An aspartate stands out on the helical face of this target, a carrier domain-containing protein from Eubacteriales: it puts negative charge in a patch that also holds small nonpolar side chains. The binder is a nanobody. Its structures and its rankings alike come from computation, and nothing here has been tested at the bench.

The target's sequence: MEKEQIVTKLTEVIHDVLPELDEVDMHANMVNEYGVNSVSLIRLLVAAESKFDISFTDYELALSDYDSFSDIAAVIAEKLA

The starting nanobody's sequence: QVQLVESGGGLVQAGGSLRLSCGASGTDERIDYMGWYRQASGKQRELVASIVGDRNIKYADSVKGRFTISRDNAKNTVYLQMNSLKPEDTAVYYCKALRVTSTGIDEYWGQGTQVTVSS

This is the structural model for those sequences.
Amino acid sequence: MEKEQIVTKLTEVIHDVLPELDEVDMHANMVNEYGVNSVSLIRLLVAAESKFDISFTDYELALSDYDSFSDIAAVIAEKLA
Amino acid sequence: QVQLVESGGGLVQAGGSLRLSCGASGTDERIDYMGWYRQASGKQRELVASIVGDRNIKYADSVKGRFTISRDNAKNTVYLQMNSLKPEDTAVYYCKALRVTSTGIDEYWGQGTQVTVSS
């Protein structure tokens, strides 16, 4: 999967898991701007596993490891490398 | 254009320490991922350590407990503190960066810096 598609596909996943969000700033703080919590994050990451055919480790499922959706995009890009 | 410049490589005796630095220039924008890879002669390039954001850190099993990655986001600089070095750590070390944009992900590599650990 080309890196250009990662941001587009992740945005689709975000809207699937968090349909109440309209426009998403990929660099905004997820907790402060969008109210993402541990449950929402896990749902998002599980959906991303299916969308990208990847697996997250237990350490990668922690909310404290991510500030923004762009951090998640960077992790996905590394896993697909 | 973003450019990555590594420094801090050299020759060191086994058990010694080195600190690698990689500075990103050509942008004031946030770099989402920074990491270190290494390639020993005749081997494939492998991940050594990476950091996403401030706290999402990953290490290769072979370096856990000996190497520490950190970053200074104000300077777009990543560091690799290498302690208890072994001859097996001898390689060219490359810095990698990813910048996430609204339309995609830009990938950058440094030129590499040689680390040689003698017994």
């Amino acid at each position: 999967m080309e890196k250009e598609q990662i941001v587009t596909k992740l945005t689709e996943v975000i809207h699937d898991v968090l349909p109440e969000l309209d426009e998403v700033d990929m660099h905004a703080n997820m907790v402060n701007e969008y109210g993402v919590n541990s449950v929402s994050l896990i749902r998002l990451l599980v959906a991303a596993e299916s969308k990208f055919d990847i697996s997250f480790t237990d350490y990668e499922l922690a909310l404290s490891d991510y500030d923004s959706f762009s951090d998640i995009a960077a992790v996905i890009a590394e896993k697909l490398a | 254009q973003v450019q990555l410049v590594e420094s801090g490589g050299g020759l060191v005796q086994a058990g010694g320490s080195l600190r690698l630095s990689c500075g990103a220039s050509g942008t004031d924008e946030r770099i989402d991922y920074m990491g270190w890879y290494r390639q020993a002669s005749g081997k494939q390039r492998e991940l050594v350590a990476s950091i996403v954001g401030d706290r999402n850190i990953k290490y290769a099993d072979s370096v856990k407990g000996r190497f520490t990655i950190s970053r200074d986001n104000a300077k777009n600089t990543v560091y690799l503190q290498m302690n208890s070095l072994k001859p097996e750590d001898t390689a060219v070390y490359y810095c990698k960066a990813l910048r996430v944009t609204s339309t995609g992900i830009d990938e950058y590599w440094g030129q590499g810096t040689q680390v040689t650990v003698s017994s």

Numbering runs sequentially along each chain as shown. The aspartate is Asp71. In the starting model, binder Arg30 forms a salt bridge with it, binder Val52 packs against it, and binder Asp32 sits close by with the same negative charge. Nearby, binder Arg55 pairs with target Asp67, binder Tyr33 hydrogen-bonds to target Glu78, and binder Ile105 rests on target Ile6 and Ala73. Each trial below changes the running best, which at first is this starting design.

What happens if two arginines come in together, Val52Arg/Thr103Arg, one in CDR2 and one in CDR3? The pair is disfavored by the calculation. Val52 had packed on target Asp71 and Val75, while Thr103 only grazed Glu4. The variant has no reliable modelled pose, so any new contacts are unknown. Perhaps a long charged side chain is a poor replacement for valine beside Val75, even with an acid nearby.

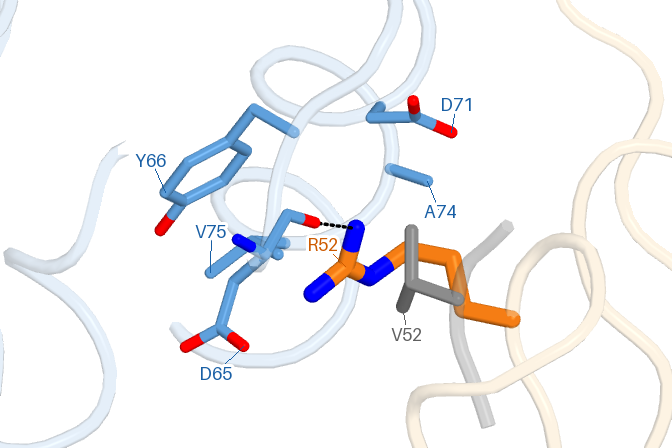
Val52Arg in CDR2, old side chain gray and new one orange, with target residues Asp65, Tyr66, Asp71, Ala74 and Val75 in blue. In every panel, a dashed line is a polar contact in that particular model; a bond that most other predictions lack is treated as absent in the text.

Suppose position 52 shrinks instead while its CDR2 neighbor gains charge: how does Val52Ala/Asn56Arg fare? The calculation disfavors this one too, and the running best stays put. Asn56 had made only light contact with target Asp65, Tyr66 and Val75. No trustworthy placement emerges for either new residue. Alanine offers less nonpolar surface than valine, which may weaken the packing at 52.

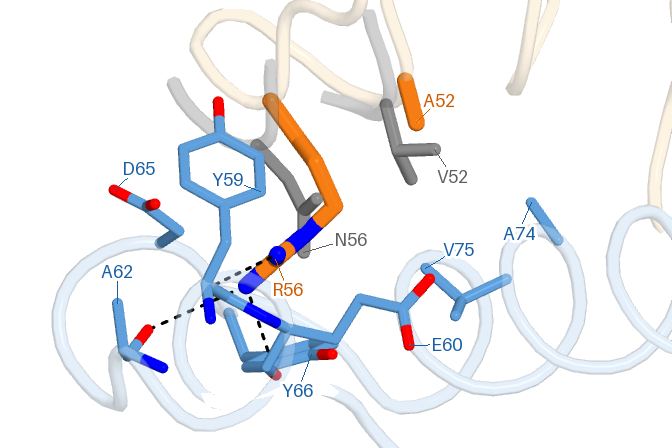
Val52Ala and Asn56Arg in CDR2, shown with target residues Tyr59, Glu60, Ala62, Asp65, Tyr66, Ala74 and Val75.

Would a longer nonpolar side chain suit position 52, with a small one at 56, as in Val52Met/Asn56Ala? Again the substitutions are disfavored by the calculation. Methionine keeps the nonpolar character that meets target Val75, yet the model cannot settle the complex. Valine's compact shape may matter as well as its polarity, though Asn56Ala changes at the same time and could share the blame.

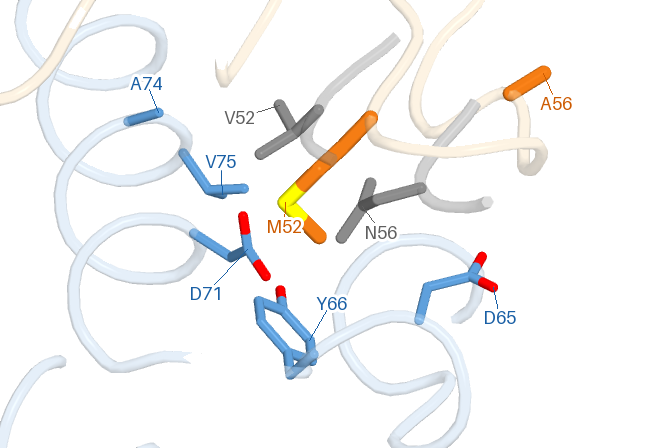
Val52Met and Asn56Ala in CDR2, beside target residues Asp65, Tyr66, Asp71, Ala74 and Val75.

What of Val52Lys/Arg55Thr, which adds a positive charge at one CDR2 position and removes one at another? Disfavored by the calculation, it leaves the starting design in place. Arg55 had formed a salt bridge with target Asp67 and a hydrogen bond to the backbone of Ser64. Threonine is uncharged and cannot replace that salt bridge, a likely cost. The new pose is too uncertain to show what lysine does.

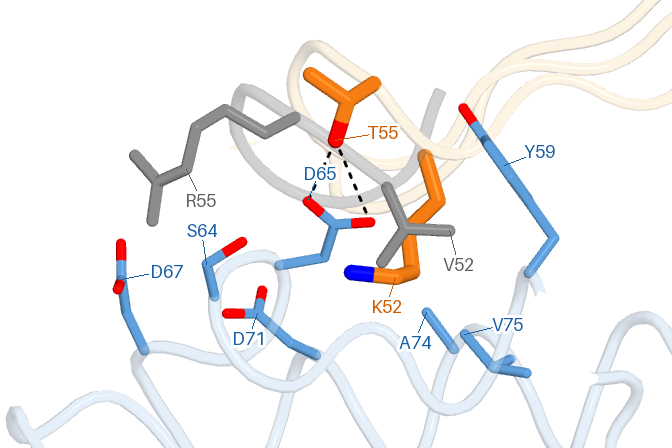
Val52Lys and Arg55Thr in CDR2, with target residues Tyr59, Ser64, Asp65, Asp67, Asp71, Ala74 and Val75.

How does the design respond when two binder acids and an arginine change at once, in Asp32Thr/Asp54Arg/Arg55Lys? This triple substitution is favored by the calculation, and all three changes carry forward. Thr32, in CDR1, packs on target Ser70 and no longer brings negative charge near Asp71. In CDR2, Arg54 forms a salt bridge with Asp67, where Asp54 had been a like charge. Lys55 keeps the hydrogen bond to the Ser64 backbone and packs on Asp65. Arg30 loses its salt bridge with Asp71, and Val100 its packing on Ala73. Easing repulsion between acids probably helps, but the trial cannot divide the credit.

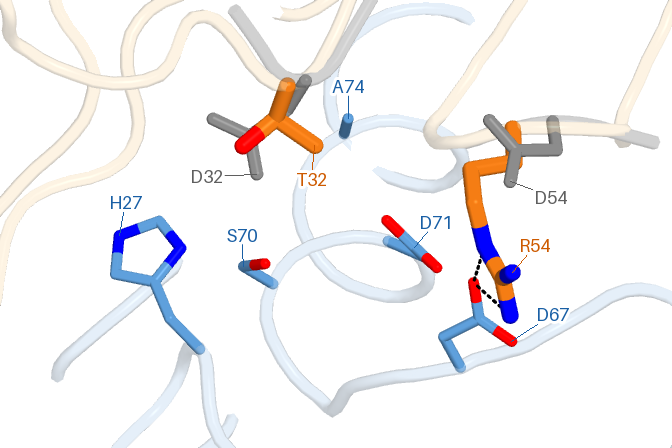
Asp32Thr in CDR1 and Asp54Arg in CDR2, near target residues His27, Asp67, Ser70, Asp71 and Ala74.

Can CDR3 take a slightly smaller residue at one position and a ring at another, in Leu98Val/Thr101His? It is strongly disfavored by the calculation. Leu98 had packed on target Ala74, and Thr101 had lightly touched Val7. With no dependable pose for the variant, these contacts do not explain why the drop is so large.

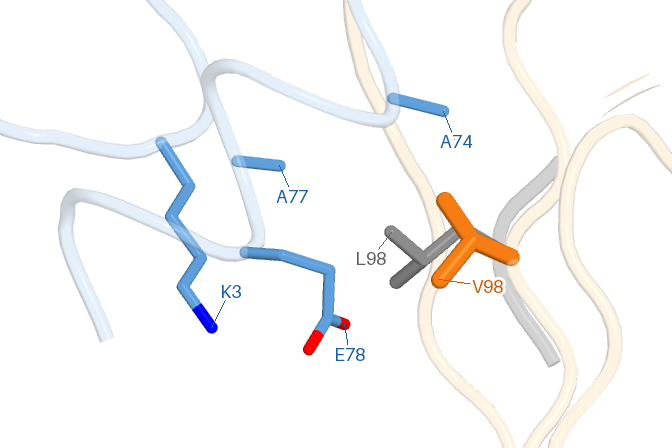
Leu98Val in CDR3, with target residues Lys3, Ala74, Ala77 and Glu78.

What if three CDR3 side chains change together, as Lys96Leu/Ser102Ala/Ile105Val? The calculation strongly disfavors the set. Lys96 had formed a salt bridge with target Glu78, Ile105 had packed on Lys3, Ile6 and Ala73, and Ser102 had only brushed Val7. Leucine has no charge to offer Glu78, a plausible part of the loss. The modelled pose is unreliable, and the three effects cannot be separated.

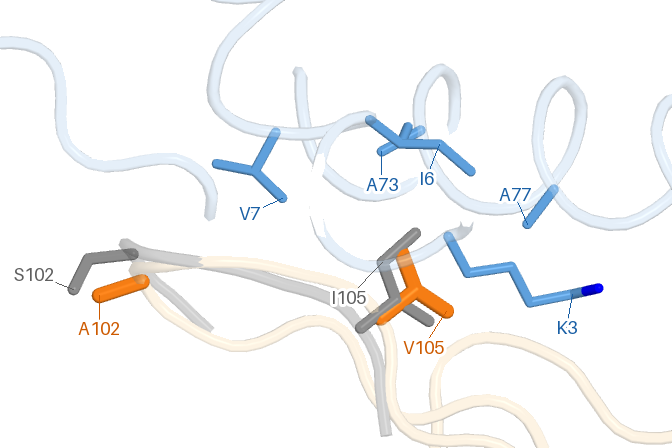
Ser102Ala and Ile105Val in CDR3, with target residues Lys3, Ile6, Val7, Ala73 and Ala77.

Does it matter if an arginine leaves CDR1 and another enters CDR3, in Arg30Tyr/Ser102Arg? The combination is disfavored by the calculation. Arg30 had no steady target contact in the running best, and Tyr30 only grazes His27. Arg102, despite its length, still makes just a light touch on Val7. Val100 regains packing on Ala73, while Glu107 stops packing on Lys3. These small shifts do not clearly account for the result.

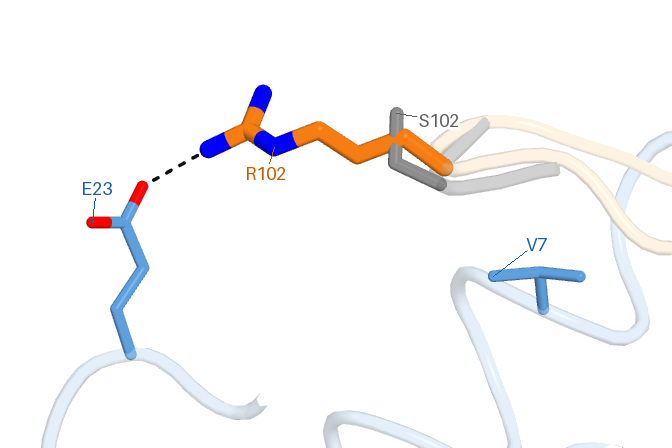
Ser102Arg in CDR3, with target residues Val7 and Glu23.

And if CDR3 receives an acid and an aromatic ring, Leu98Asp/Thr103Tyr? That is strongly disfavored by the calculation. Leu98 had packed on target Ala74; Thr103 had skimmed Glu4, Val7 and Thr8. The model finds no firm arrangement for the replacements. A charged aspartate is probably a poor substitute for leucine against an alanine.

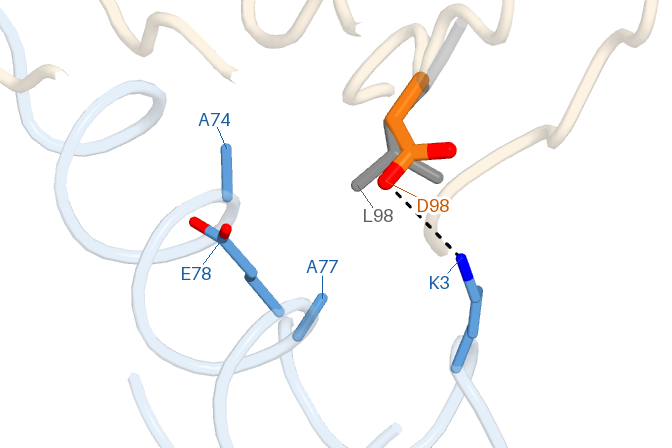
Leu98Asp in CDR3, with target residues Lys3, Ala74, Ala77 and Glu78.

What follows from altering all three loops at once, with Tyr33Lys/Arg54Asn/Ile105Trp? A strongly disfavored design, by the calculation. Tyr33 had hydrogen-bonded to and packed on target Glu78, Arg54 had paired with Asp67, and Ile105 had packed on Lys3, Ile6 and Ala73. Asparagine carries no charge to pair with Asp67, which may be one cost among several. With the pose unresolved, none of the three can be singled out.

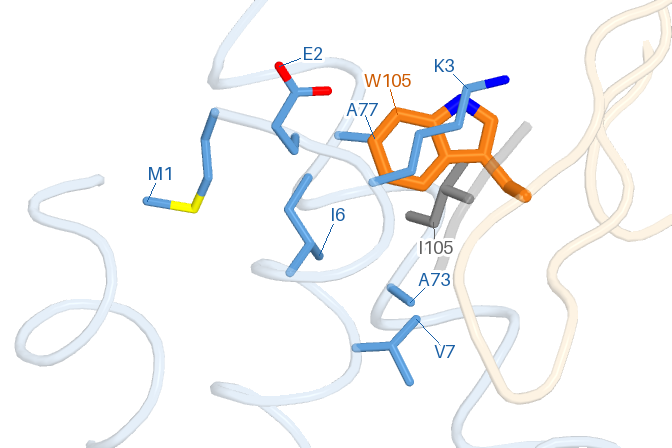
Ile105Trp in CDR3, with target residues Met1, Glu2, Lys3, Ile6, Val7, Ala73 and Ala77.

How does Thr32Asn/Val100Lys/Ile105Val compare, with one change in CDR1 and two in CDR3? It too is strongly disfavored by the calculation. Thr32 and Val100 had both packed on target Ser70, and Val100 had also made a hydrogen bond to His27 through its own backbone. Lysine's longer, charged side chain may not fit where valine packed. No credible pose is available to test that idea.

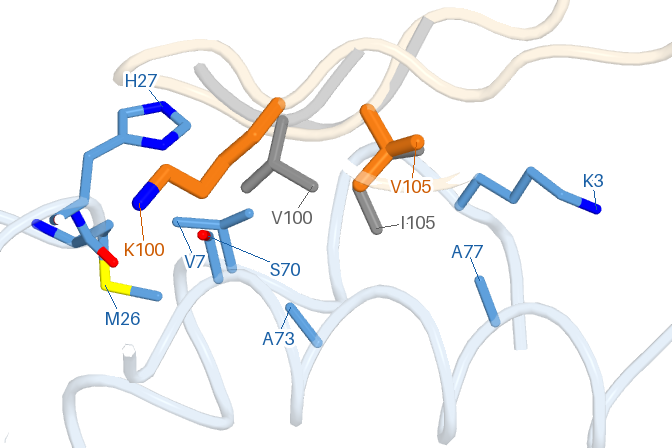
Val100Lys and Ile105Val in CDR3, laid onto the earlier design's pose, with target residues Lys3, Val7, Met26, His27, Ser70, Ala73 and Ala77.

Next, what do Arg30His in CDR1 and Ser102Asn in CDR3 do together? Arg30His/Ser102Asn is strongly favored by the calculation and becomes the running best, so His30 and Asn102 stay. His30 still has no steady target contact. Asn102 goes beyond Ser102's light touch on Val7: its side chain hydrogen-bonds to the backbone of target Met26 and packs on that residue. Ser50 gains a hydrogen bond to Glu78, while Tyr37 loses one and Lys96 loses its salt bridge there. Asparagine's polar side chain seems well suited to an exposed backbone, although His30's share remains untested.

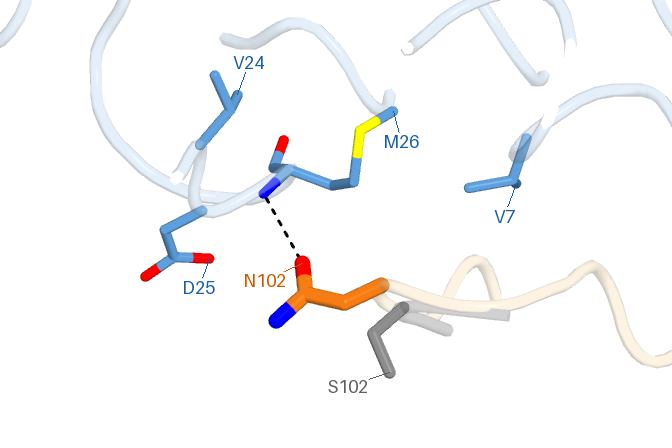
Ser102Asn in CDR3, with target residues Val7, Val24, Asp25 and Met26.

What if CDR1 becomes more polar at one position and acidic at the next, in Thr32Gln/Tyr33Glu? The calculation strongly disfavors it. Gln32 hydrogen-bonds to target Ser70 and Asp71 but gives up Thr32's packing on Ala74. Glu33 replaces tyrosine's packing on Glu78 with a like charge. Repulsion between those two acids is a likely reason that the added hydrogen bonds do not rescue the design.

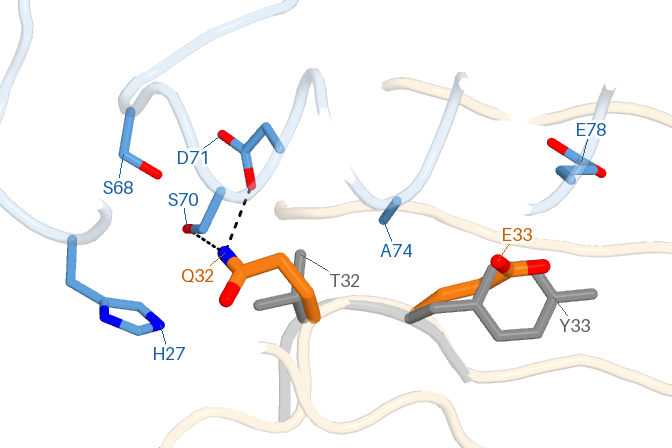
Thr32Gln and Tyr33Glu in CDR1, with target residues His27, Ser68, Ser70, Asp71, Ala74 and Glu78.

Is there room for three larger rings, in Val52Tyr/Gly53His/Asn102Tyr? By the calculation, this is strongly disfavored. Val52 had packed on target Asp71, Ala74 and Val75, Gly53 had lightly touched Asp71, and Asn102 had held the Met26 backbone. The added bulk may crowd the interface, but the uncertain pose cannot show where.

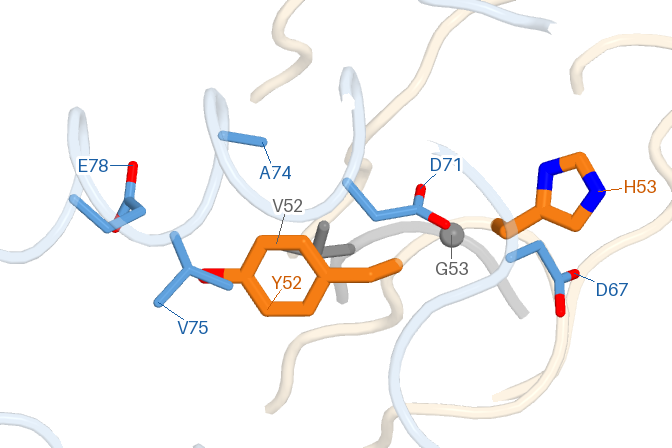
Val52Tyr and Gly53His in CDR2, with target residues Asp67, Asp71, Ala74, Val75 and Glu78.

Can a larger CDR3 side chain make up for a smaller CDR2 one, in Asn56Gly/Leu98Phe? The exchange is disfavored by the calculation. Phe98 packs on target Ala74, Ala77 and Glu78, more than Leu98 did. Gly56 keeps only a light touch on Asp65, losing Tyr66 and Val75, and Val52 loses its packing on Ala74. Glycine's missing side chain may outweigh what phenylalanine adds.

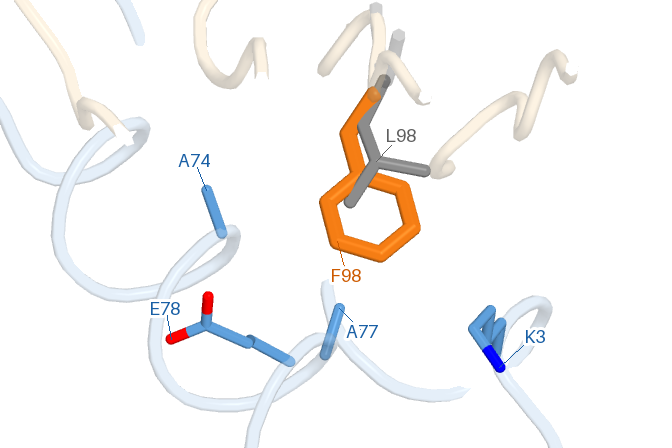
Leu98Phe in CDR3, with target residues Lys3, Ala74, Ala77 and Glu78.

What if an aromatic ring replaces one arginine while another arginine enters CDR3, in Arg54Phe/Leu98Arg? Strongly disfavored, says the calculation. Arg54 had its salt bridge with target Asp67, and Leu98 had lightly touched Ala74 and Ala77. Phenylalanine cannot form that salt bridge, a probable cost. Where Arg98 goes is unclear, since the modelled pose is not dependable.

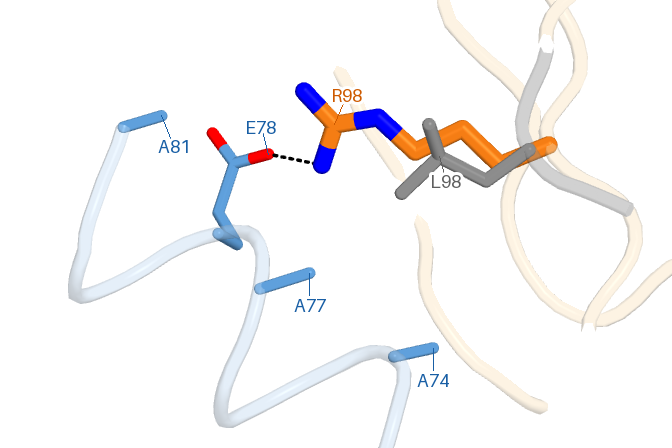
Leu98Arg in CDR3, with target residues Ala74, Ala77, Glu78 and Ala81.

Would tyrosine do better at position 54, alongside a nonpolar CDR3 change, in Arg54Tyr/Thr101Val? This pair is disfavored by the calculation. Tyr54 only grazes target Asp67. Lys55 picks up a salt bridge with Asp67, Lys96 regains one with Glu78, and Tyr37 regains its hydrogen bond there. Against that, Ser50 loses its hydrogen bond to Glu78, Asn102 its packing on Met26, and Ile105 its packing on Lys3. Val101 still makes only light contacts. Losing arginine's charge at 54 may matter, yet the mixed changes leave room for doubt.

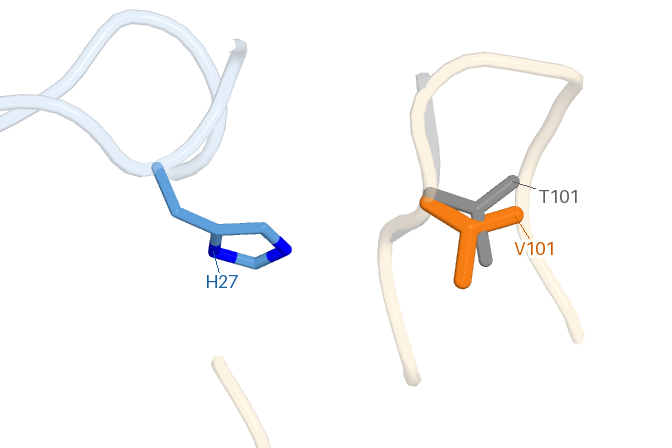
Thr101Val in CDR3, with target residue His27.

Finally, how do two CDR2 changes, Ser50Asn/Asn56Met, alter the running best? They are favored by the calculation, and both are kept. Asn50 preserves the hydrogen bond to target Glu78. Met56 turns Asn56's light touches into packing on Asp65, Tyr66, Asp71 and Val75. Thr32 gains a hydrogen bond to Ser70, Tyr37 one to Glu78, and Ile57 one to Tyr59 through its own backbone. Methionine's long nonpolar side chain plausibly adds contact, though Asn50 arrives with it.

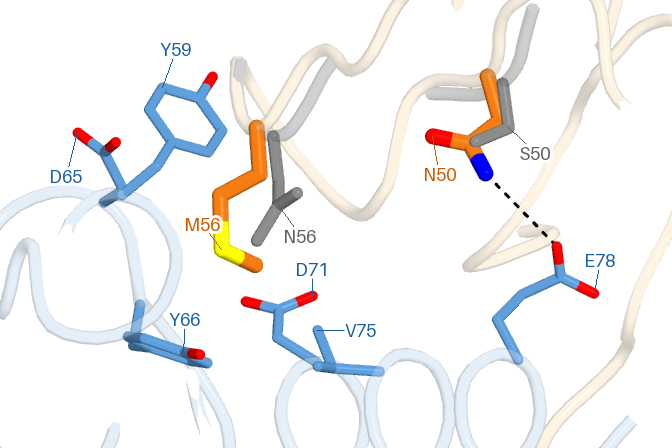
Ser50Asn and Asn56Met in CDR2, with target residues Tyr59, Asp65, Tyr66, Asp71, Val75 and Glu78.

This last variant is the overall best, strongly favored over the starting design by the calculation: QVQLVESGGGLVQAGGSLRLSCGASGTDEHITYMGWYRQASGKQRELVANIVGRKMIKYADSVKGRFTISRDNAKNTVYLQMNSLKPEDTAVYYCKALRVTNTGIDEYWGQGTQVTVSS

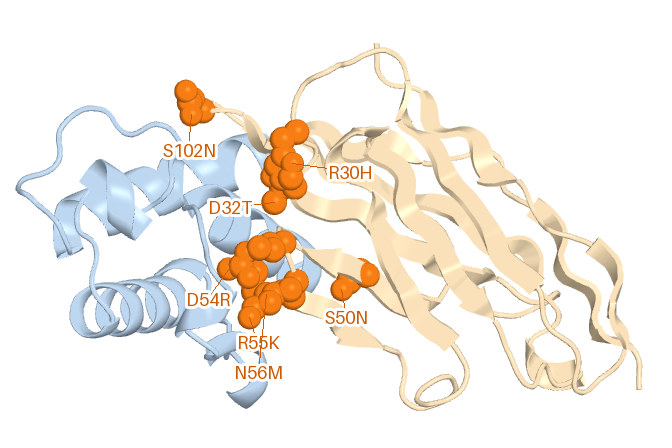
The whole final complex, target pale blue and binder pale orange, with side chains that differ from the start as orange spheres.

What does this target want from a binder? The predictions favor positive charge facing its acids: Arg54 toward Asp67, Lys55 toward Asp65, Lys96 toward Glu78. They also favor keeping binder acids away from Asp67, Asp71 and Glu78. Glu107 is the useful exception, because it meets the target's Lys3.

Between the charges, shape seems to count. Val52 outranks arginine, alanine, methionine, lysine and tyrosine, so a compact nonpolar residue looks best there. Leu98, Val100 and Ile105 also survive every replacement tried, while position 56 favors methionine's reach. Polar groups matter where they have a partner: Tyr33 and Asn50 at Glu78, Thr32 at Ser70, and Asn102 at the Met26 backbone.

Every trial changes at least two residues, so these lessons describe combinations more surely than single positions. His30 shows the limit: it belongs to the best design, yet no steady contact explains its presence.